Our target is EsaB, a type VII secretion accessory factor from Staphylococcus aureus: MNQHVKVTFDFTNYNYGTYDLAVPAYLPIKNLIALVLDSLDISIFDVNTQIKVMTKGQLLVENDRLIDYQIADGDILKLL

Our starting binder is an antibody Fv: VH: QITLKESGPTLVKPTQTLTLTCTFSGFEKPDPFDETSWIRQPPGKALEWLASILNAGEKFYNPSLKSRLTVTKDTSKNQVVLTMTNMDPVDTATYYCARYDTDDEDYWGQGTLVTVSS VL: DIQMTQSPSSLSTSVGDRVTITCRASQDINNYLAWYQQKPGKAPKLLIYDASTLKSGVASRFSGSGSGTDFTFTISSLQPEDVATYFCQQYYEVPVTFGQGTKLEIK

A model of the two together, with the target as the first chain:
């Protein structure tokens, strides 16, 4: 089953914008961030693989998965 | 119109390597997170997931079969290829490729029966 | 691995009857459960995903409910074209796994 969650990625800490994407919930955050940045043609050096879920106040780190934190459509994921 | 078709041998001898190709067409704007999966169904039995590959290249394998499986893609040919080594009569099944896109749509091939027999 | 246990294994009932099929996961899978219909000689067809979301173009007589470990698939009024085998599938973790199926027949 190919199931995606529709979230907003916020890269404003790195002087990029916010981006609405449908992404797999089952990927480790490290892999997910790398694939998202590559798909947007964004280069960030020294990427910190920490995501704050702005809509829920949760912190996810490199081996966490969105699926384990019940991330839902409309959640905002800010790269710290 | 989106279509998927499995191609490859229908008869394989024990110990041989099976190679199956999934050819797909009709996808206008492929997404890096679109997923292609290989799934098999022995006659009269449950479906068993084998492997998946994202358009972006990330691969996933059924751990019980991982040593025997390789999934690859050829974007220029719109193909996903499954290789399964050391085939055994218990591997006799209908093999499906399926594609799941980011619009929550699923697409399946018709399936191909692979018989493993001396 | 997450085992999916489906019941009943087969069911024979009349046109117009309400059909209920259950699926139990061996561990909490949240709502990451799909229901498929498969007719003989055909590929599976996705009906419901995320436990209760009806796929576009699927008849409204089909529904799903549940979360965690216990899930239910319902046909509100059985039609002749609904004769098939029905499978649940979890996609919470690898390997994704399927129930053994419920064969649905009309008396």
């Amino acid at each position: 089953m190919n199931q995606h969650v529709k979230v907003t990625f916020d890269f404003t800490n790195y002087n990029y914008g916010t981006y609405d994407l449908a992404v797999p919930a089952y990927l480790p955050i490290k892999n997910l961030i790398a694939l998202v940045l590559d798909s947007l043609d964004i280069s960030i050096f020294d990427v910190n693989t920490q995501i704050k879920v702005m809509t829920k106040g949760q912190l996810l780190v490199e081996n966490d998965r969105l699926i384990d934190y019940q991330i839902a459509d409309g959640d905002i994921l800010k790269l710290l | 119109q989106i279509t998927l078709k499995e191609s490859g041998p229908t008869l394989v001898k024990p110990t041989q390597t099976l190679t199956l190709t999934c050819t797909f067409s009709g996808f206008e704007k492929p997404d890096p997170f679109d997923e292609t999966s290989w799934i098999r169904q022995p006659p009269g039995k449950a479906l068993e997931w084998l492997a998946s590959i994202l358009n972006a290249g990330e691969k996933f394998y059924n751990p019980s079969l991982k040593s025997r499986l390789t999934v690859t893609k050829d974007t220029s040919k719109n193909q996903v290829v499954l290789t399964m080594t050391n085939m055994d009569p218990v591997d006799t099944a209908t093999y499906y490729c399926a594609r799941y896109d980011t619009d929550d749509e699923d697409y399946w091939g018709q399936g191909t029966l692979v018989t493993v027999s001396s | 691995d997450i085992q999916m246990t489906q019941s009943p294994s087969s069911l024979s009932t009349s046109v117009g009857d309400r059909v209920t099929i259950t699926c139990r996961a061996s561990q909490d899978i949240n709502n990451y459960l799909a229901w498929y219909q498969q007719k003989p000689g055909k590929a599976p067809k996705l009906l419901i995903y995320d436990a209760s979301t009806l796929k576009s173009g699927v008849a409204s007589r089909f529904s799903g409910s549940g979360s965690g470990t216990d899930f239910t698939f319902t046909i509100s009024s059985l039609q002749p074209e609904d004769v098939a085998t029905y499978f649940c599938q979890q996609y919470y973790e690898v390997p994704v796994t399927f129930g053994q199926g419920t064969k649905l027949e009309i008396k």

Let's look at the site. It takes in the target's N-terminus, Met1 to His4, a largely hydrophobic patch from Ala22 to Pro28, and a helix bearing Asn31, Leu35, Val36 and Ser39. It also includes Ile67, with its charged neighbours Arg65 and Asp68.

Every structure and effect I describe comes from computation, not measurement. I label binder residues heavy or light, numbered sequentially along each chain, and unlabelled residues are the target's. Each mutant is compared with the parent sequence, the best design so far.

## Heavy 58 and 100

We begin with heavy glutamate 58 to tyrosine in CDR-H2 and heavy tyrosine 100 to threonine in CDR-H3. The glutamate hydrogen-bonds to Asn31, and the original tyrosine rests against Met1 and Asn2.

The mutant comes out ahead in the prediction and becomes the parent sequence. Heavy Tyr58 keeps the Asn31 bond and also covers Leu27 and Leu35, while heavy Thr100 bonds to the Met1 backbone. Burying leucines and making room at the N-terminus may both help, though we cannot separate them.

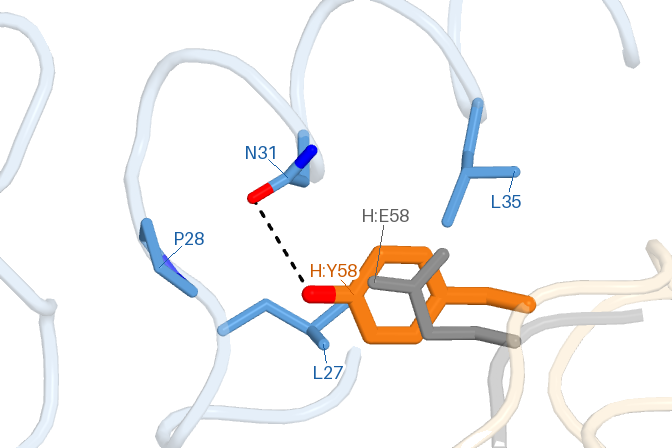
Heavy glutamate 58 to tyrosine, with the old side chain gray, the new one orange, and target Leu27, Pro28, Asn31 and Leu35 blue. Throughout, dashed lines are the polar contacts of just the one model drawn; the text goes by what most predictions agree on, which may be fewer bonds.

## Heavy 104 and 106

Within CDR-H3, take heavy aspartate 104 to asparagine and heavy aspartate 106 to glutamate. The first touches Asn2 and hydrogen-bonds to His4, backbone included. The second has no consistent partner.

The prediction is level, so the parent sequence stays. Heavy Asn104 keeps the His4 bonds and adds one to Gln3, while heavy Glu106 grazes Met1. Heavy Thr100 loses its Met1 bond, perhaps offsetting any gain.

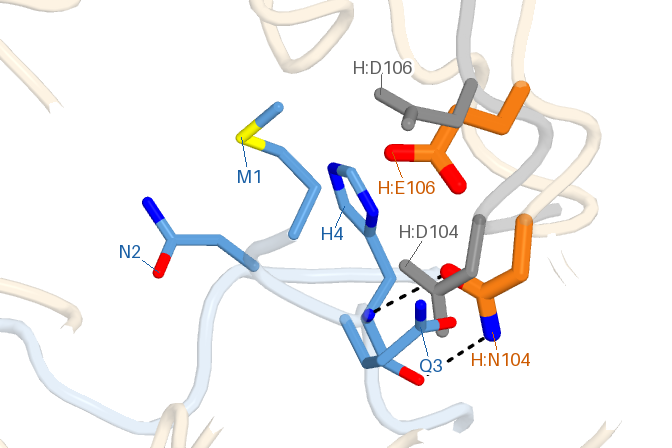
Heavy aspartate 104 to asparagine and heavy aspartate 106 to glutamate, with target Met1 to His4.

## Heavy 102 and 104

Now try heavy threonine 102 to glutamine with heavy aspartate 104 to tyrosine. The threonine leans on His4, the aspartate's hydrogen-bonding partner.

This pair is predicted to destabilize the complex greatly, and we leave it. Heavy Gln102 touches Ala22 instead, and heavy Tyr104 lies against Gln3 and His4, keeping only the backbone bond. Two larger side chains may crowd the N-terminus.

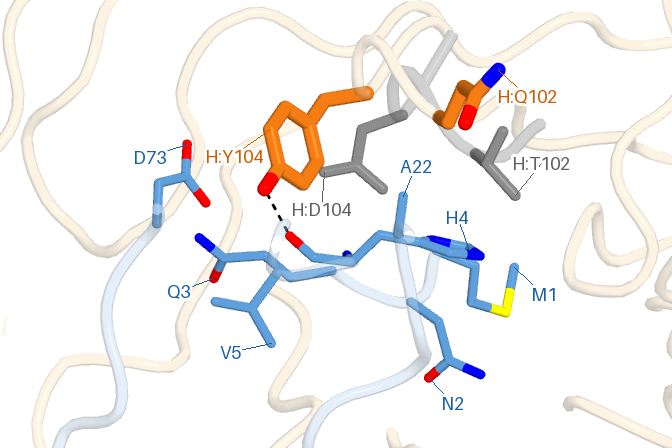
Heavy aspartate 104 to tyrosine and heavy threonine 102 to glutamine, with target Met1 to Val5, Ala22 and Asp73.

## Heavy 104 and light 92

Here heavy aspartate 104 to asparagine, beside His4, joins light tyrosine 92 to glutamine in CDR-L3. That tyrosine touches Ile67 and hydrogen-bonds to Asp68 and, through its own backbone, to Arg65.

Together they are predicted to stabilize the complex, and we carry both forward. The two amides preserve the hydrogen bonds, although light Gln92 gives up Ile67. Compact, neutral groups may suit these polar partners, but neither mutation is tested alone.

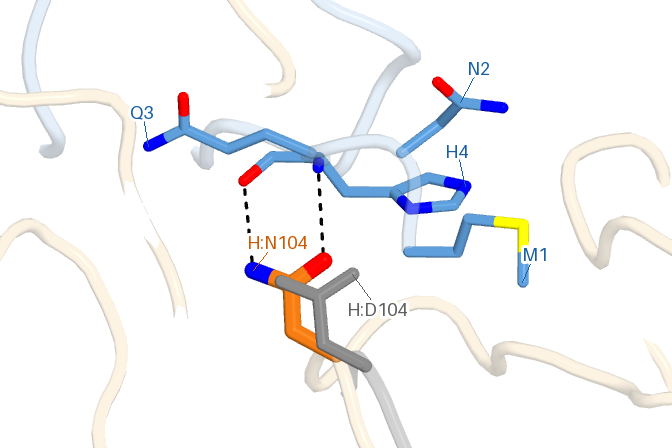
Heavy aspartate 104 to asparagine, with target Met1 to His4.

## Heavy 58 and 100 again

What about heavy tyrosine 58 to glutamine with heavy threonine 100 to leucine? The tyrosine spans Leu27, Asn31 and Leu35, while the threonine now just brushes the N-terminus.

The mutant falls far behind in the prediction. Heavy Gln58 reaches only Leu27, heavy Leu100 presses on Met1 and Asn2, and heavy Glu35 loses Asn2. Lost aromatic coverage, crowding at the N-terminus, or both could be responsible.

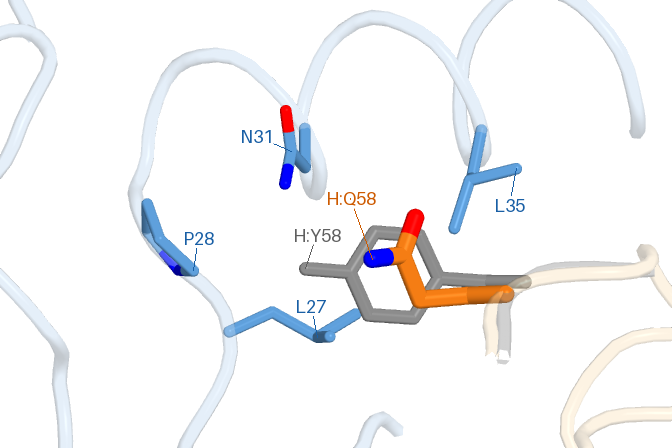
Heavy tyrosine 58 to glutamine, with target Leu27, Pro28, Asn31 and Leu35.

## Heavy 33

Next comes heavy phenylalanine 33 to threonine in CDR-H1. The ring sits among Val23, Pro24, Leu35 and Val36, and the backbone bonds to His4.

We see a large predicted destabilization. Heavy Thr33 adds a hydrogen bond to His4 and still touches Pro24 and Leu35, but misses both valines. The extra bond apparently cannot pay for leaving this hydrophobic pocket underfilled.

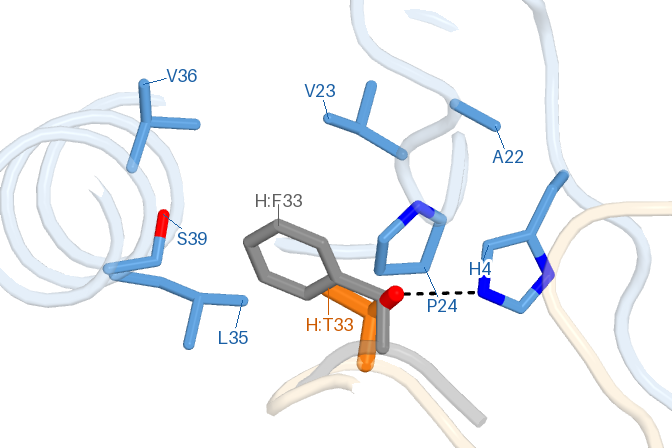
Heavy phenylalanine 33 to threonine, with target residues including His4, Val23, Pro24, Leu35 and Val36.

## Heavy 54 and 60

In CDR-H2, we have heavy leucine 54 to lysine and heavy phenylalanine 60 to asparagine. The leucine contacts Pro24, and the phenylalanine contacts Asn2 and Tyr26.

The prediction puts this mutant far behind. Its placement on the target is too uncertain for me to describe new contacts. Plausibly, a charge and a small amide match this nonpolar surface poorly.

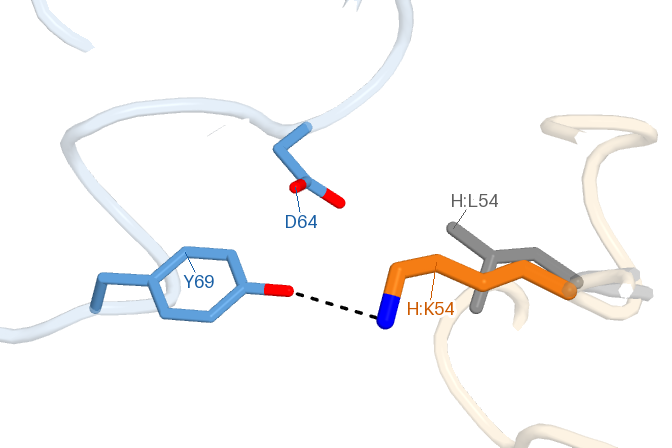
Heavy leucine 54 to lysine, with the old binder laid onto the new pose and target Asp64 and Tyr69 drawn.

## Light 92

Consider light glutamine 92 to arginine. The glutamine hydrogen-bonds to Asp68 and, by its backbone, to Arg65.

Predicted stability hardly moves, so we keep glutamine. Light Arg92 forms a salt bridge with Asp68 and touches Ile67, but also approaches the positive Arg65. Attraction and repulsion may cancel.

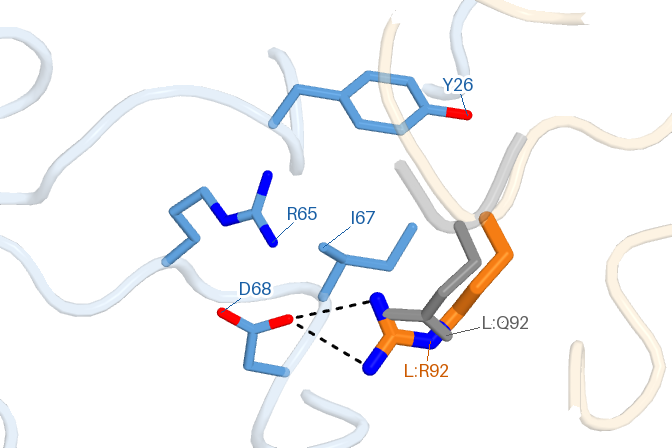
Light glutamine 92 to arginine, with target Tyr26, Arg65, Ile67 and Asp68.

## Heavy 60 and 102

This mutant combines heavy phenylalanine 60 to leucine with heavy threonine 102 to lysine. The ring meets Asn2 and Tyr26, and the threonine meets His4 and Ala22.

It comes out ahead in the prediction, giving us a new parent sequence. Heavy Leu60 retains Tyr26, which heavy Glu35 and heavy Tyr58 now pack against too, while heavy Lys102 hardly reaches the target. The smaller leucine may let its neighbours settle closer, although the result belongs to the pair.

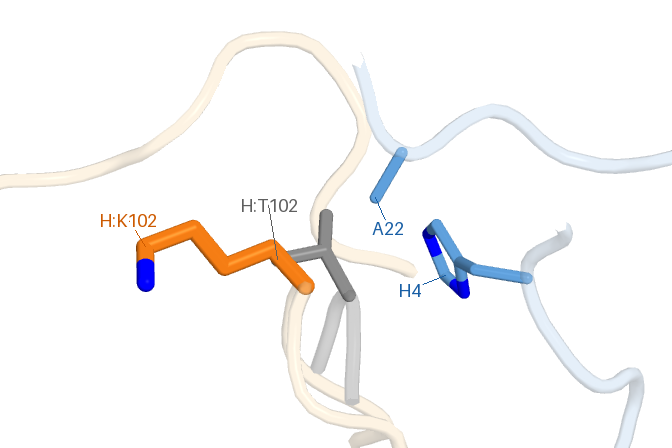
Heavy threonine 102 to lysine, with target His4 and Ala22.

## Light 91

Back in CDR-L3, we try light tyrosine 91 to histidine. The tyrosine lies against Gln3.

The prediction is a tie, and tyrosine stays. Light His91 only skims Asn2, Gln3 and Ile67, while contacts around Met1 and Asn2 reshuffle. The larger ring's packing seems dispensable.

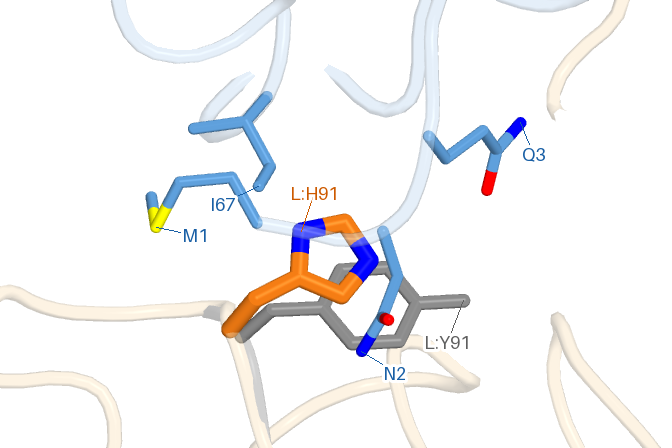
Light tyrosine 91 to histidine, with target Met1, Asn2, Gln3 and Ile67.

## Light 89

Nearby is light glutamine 89 to methionine. The glutamine hydrogen-bonds to the Met1 backbone.

The complex is predicted to be about as stable, so the parent sequence stands. Light Met89 nestles against Met1, apparently trading a hydrogen bond for packing of similar worth.

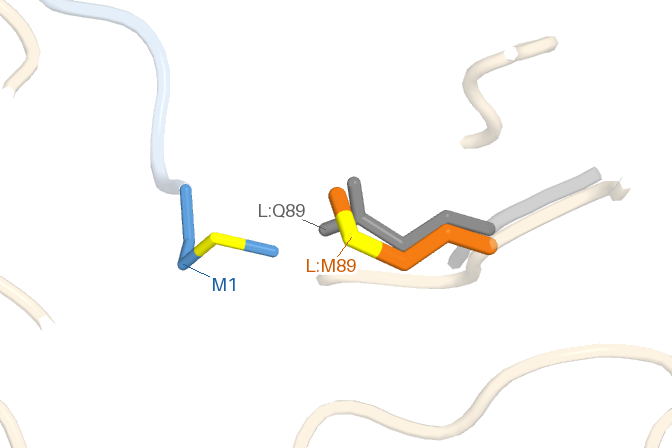
Light glutamine 89 to methionine, with target Met1.

## Heavy 56 and 102

Now pair heavy alanine 56 to isoleucine, in CDR-H2, with heavy lysine 102 to threonine. The alanine grazes Leu35, and the lysine grazes His4, Lys6 and Ala22.

This mutant draws level in the prediction and is not kept. Heavy Ile56 reaches Leu35, Asp38 and Ser39, and heavy Thr102 sits on His4 and Ala22. Some packing on Tyr26 and Leu27 disappears, which may balance those additions.

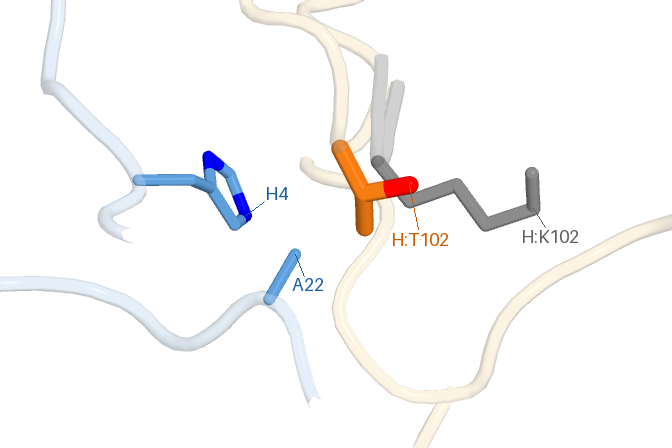
Heavy lysine 102 to threonine, with target His4 and Ala22.

## Heavy 106 and light 92

Take heavy aspartate 106 to glutamate with light glutamine 92 to leucine. The aspartate lacks a regular partner, and the glutamine bonds to Arg65 and Asp68.

The prediction shows no real change, and neither is retained. Heavy Glu106 bonds to the Met1 backbone, while light Leu92 swaps the Asp68 bond for contact with Ile67. This mixed surface appears to accept either chemistry.

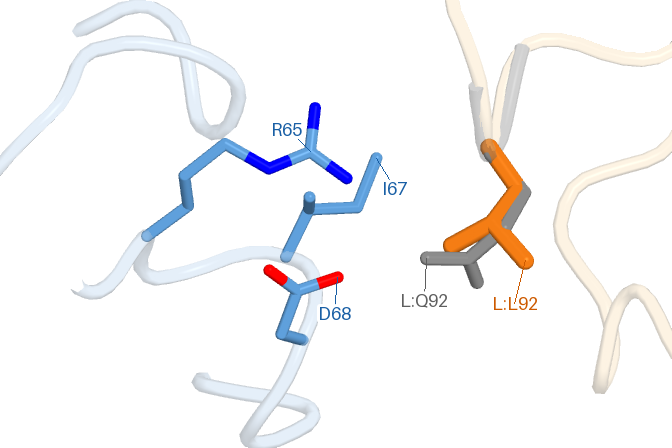
Light glutamine 92 to leucine, with target Arg65, Ile67 and Asp68.

## Heavy 104 and light 30

Here we have heavy asparagine 104 to threonine and, in CDR-L1, light asparagine 30 to threonine. The first touches Gln3 and hydrogen-bonds to His4. The second touches Gln70.

These mutations are predicted to destabilize the complex. Light Thr30 keeps its contact, but heavy Thr104 loses the His4 bonds. I suspect its shorter reach, though the pair cannot establish that.

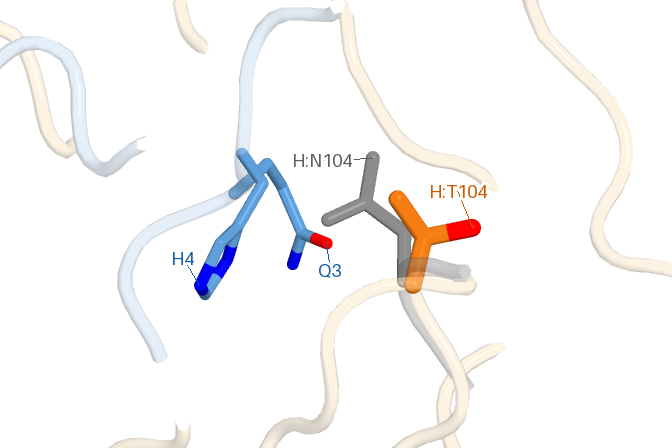
Heavy asparagine 104 to threonine, with target Gln3 and His4.

## Heavy 31

In CDR-H1, heavy aspartate 31 to asparagine changes a residue with no lasting hold on the target.

Neither version leads in the prediction, so aspartate remains. Heavy Asn31 finds no partner either, suggesting that this charge matters little to the interface.

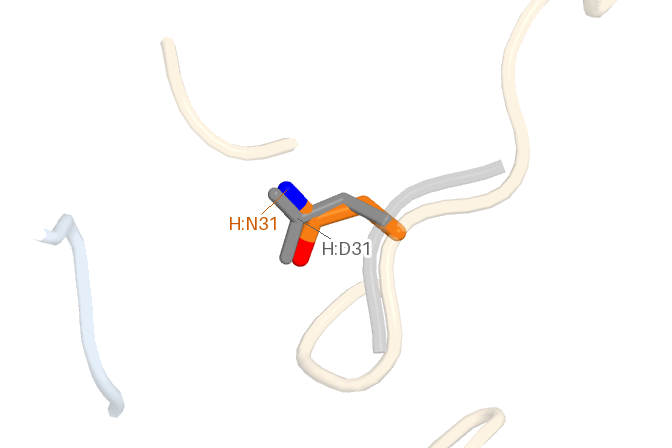
Heavy aspartate 31 to asparagine, with no target residue near enough to draw.

## Light 92 again

Light glutamine 92 to arginine returns on the current parent sequence, where the glutamine still bonds to Arg65 and Asp68.

Again the prediction is even, and glutamine stays. Light Arg92 touches Ile67 and pairs with Asp68, probably still paying for its closeness to Arg65.

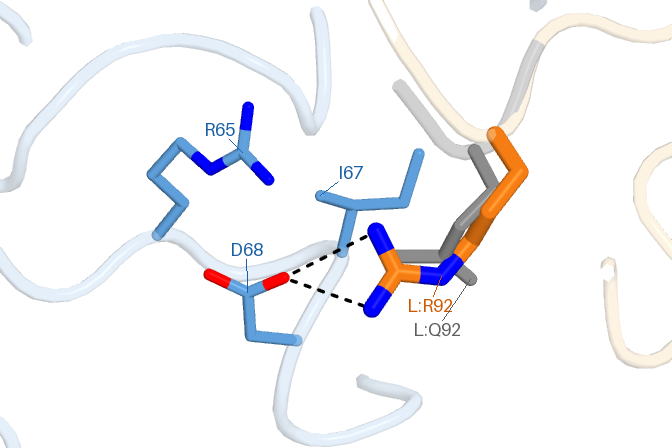
Light glutamine 92 to arginine, with target Arg65, Ile67 and Asp68.

## Heavy 102

What does heavy lysine 102 to threonine do alone? Recall that the lysine merely brushes His4, Lys6 and Ala22.

It edges slightly ahead in the prediction and becomes the parent sequence. Heavy Thr102 fits against His4 and Ala22, and the heavy Asp101 backbone bonds to His4, so the short side chain probably seats the loop better. This also points to heavy Leu60 as the source of the earlier paired gain.

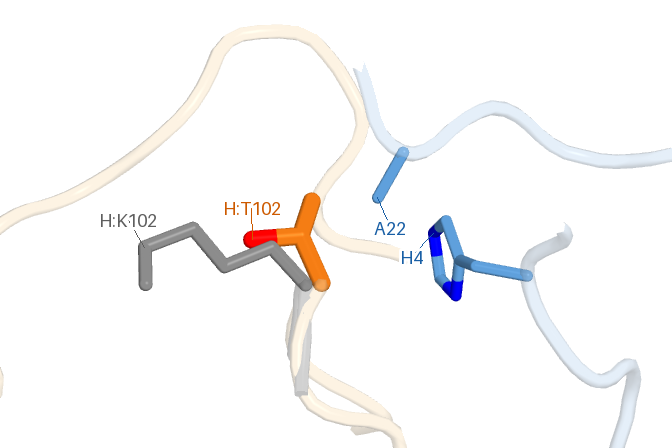
Heavy lysine 102 to threonine, with target His4 and Ala22.

## Heavy 56 and 102 again

Try heavy alanine 56 to isoleucine with heavy threonine 102 to isoleucine. The alanine just reaches Leu35, and the threonine rests on His4 and Ala22.

Predicted stability is essentially unchanged, so we keep neither. Heavy Ile102 has the same partners, suggesting that the hydroxyl is optional. Heavy Ile56 again meets the helix, perhaps offset by packing lost at Tyr26 and Leu27.

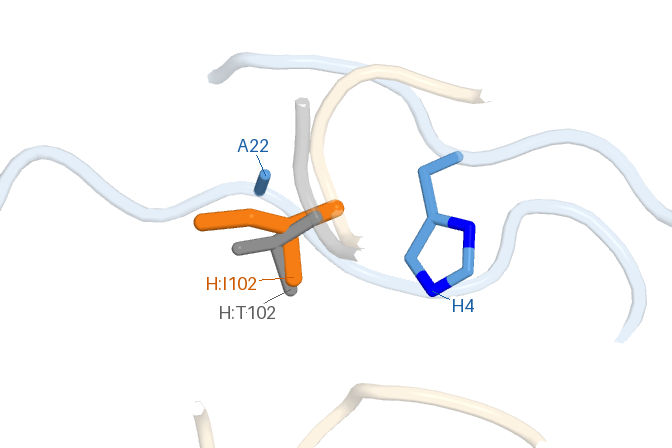
Heavy threonine 102 to isoleucine, with target His4 and Ala22.

## Heavy 35 and light 49

Now take heavy glutamate 35 to isoleucine in CDR-H1 and light tyrosine 49 to histidine in the framework. The glutamate hydrogen-bonds to Asn2 and Tyr26, and the tyrosine touches Gln3.

The mutant comes out behind in the prediction. Heavy Ile35 lies against Gln3, His4 and Tyr26, and light His49 bonds to Asn2. Losing the glutamate's hydrogen bonds is a plausible cause, but either mutation could contribute.

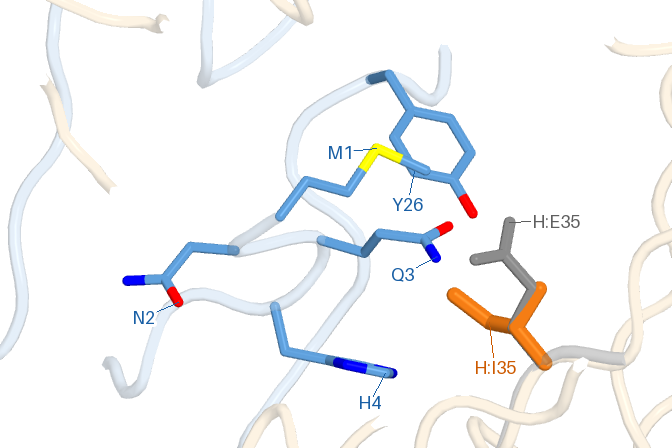
Heavy glutamate 35 to isoleucine, with target Met1 to His4 and Tyr26.

## What the predictions favor

The best design in this series is: VH: QITLKESGPTLVKPTQTLTLTCTFSGFEKPDPFDETSWIRQPPGKALEWLASILNAGYKLYNPSLKSRLTVTKDTSKNQVVLTMTNMDPVDTATYYCARTDTDNEDYWGQGTLVTVSS VL: DIQMTQSPSSLSTSVGDRVTITCRASQDINNYLAWYQQKPGKAPKLLIYDASTLKSGVASRFSGSGSGTDFTFTISSLQPEDVATYFCQQYQEVPVTFGQGTKLEIK

It comes out far ahead of the start in the prediction, with a confidently modelled interface. It differs by heavy Tyr58, heavy Leu60, heavy Thr100, heavy Asn104 and light Gln92.

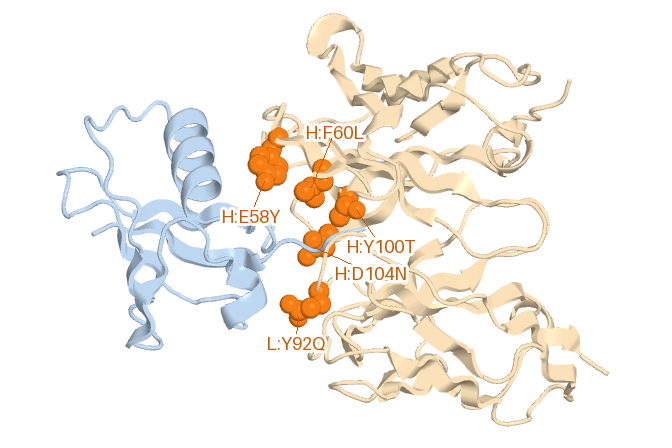
The whole final complex, with the target pale blue, the binder pale orange, and side chains that differ from the start as orange spheres.

So what does EsaB want? First, the predictions favor hydrophobic cover from Val23 to Val36. The clearest case is the large ring at heavy 33. Paired mutations also support tyrosine at heavy 58 and leucine at heavy 54 and 60.

Second, they favor compact, mostly polar residues along the N-terminus: threonine at heavy 100, a short branched side chain at heavy 102, and hydrogen bonds from glutamate at heavy 35 and asparagine at heavy 104. Light 89, 91 and 92 appear more forgiving.

What should you avoid? Mutants fall behind in the prediction when they put polar residues on the hydrophobic patch, crowd the N-terminus, or give up its hydrogen bonds to heavy 35 or 104. And don't count on extra bulk at heavy 56 or a salt bridge beside Arg65, since neither brings a predicted gain here.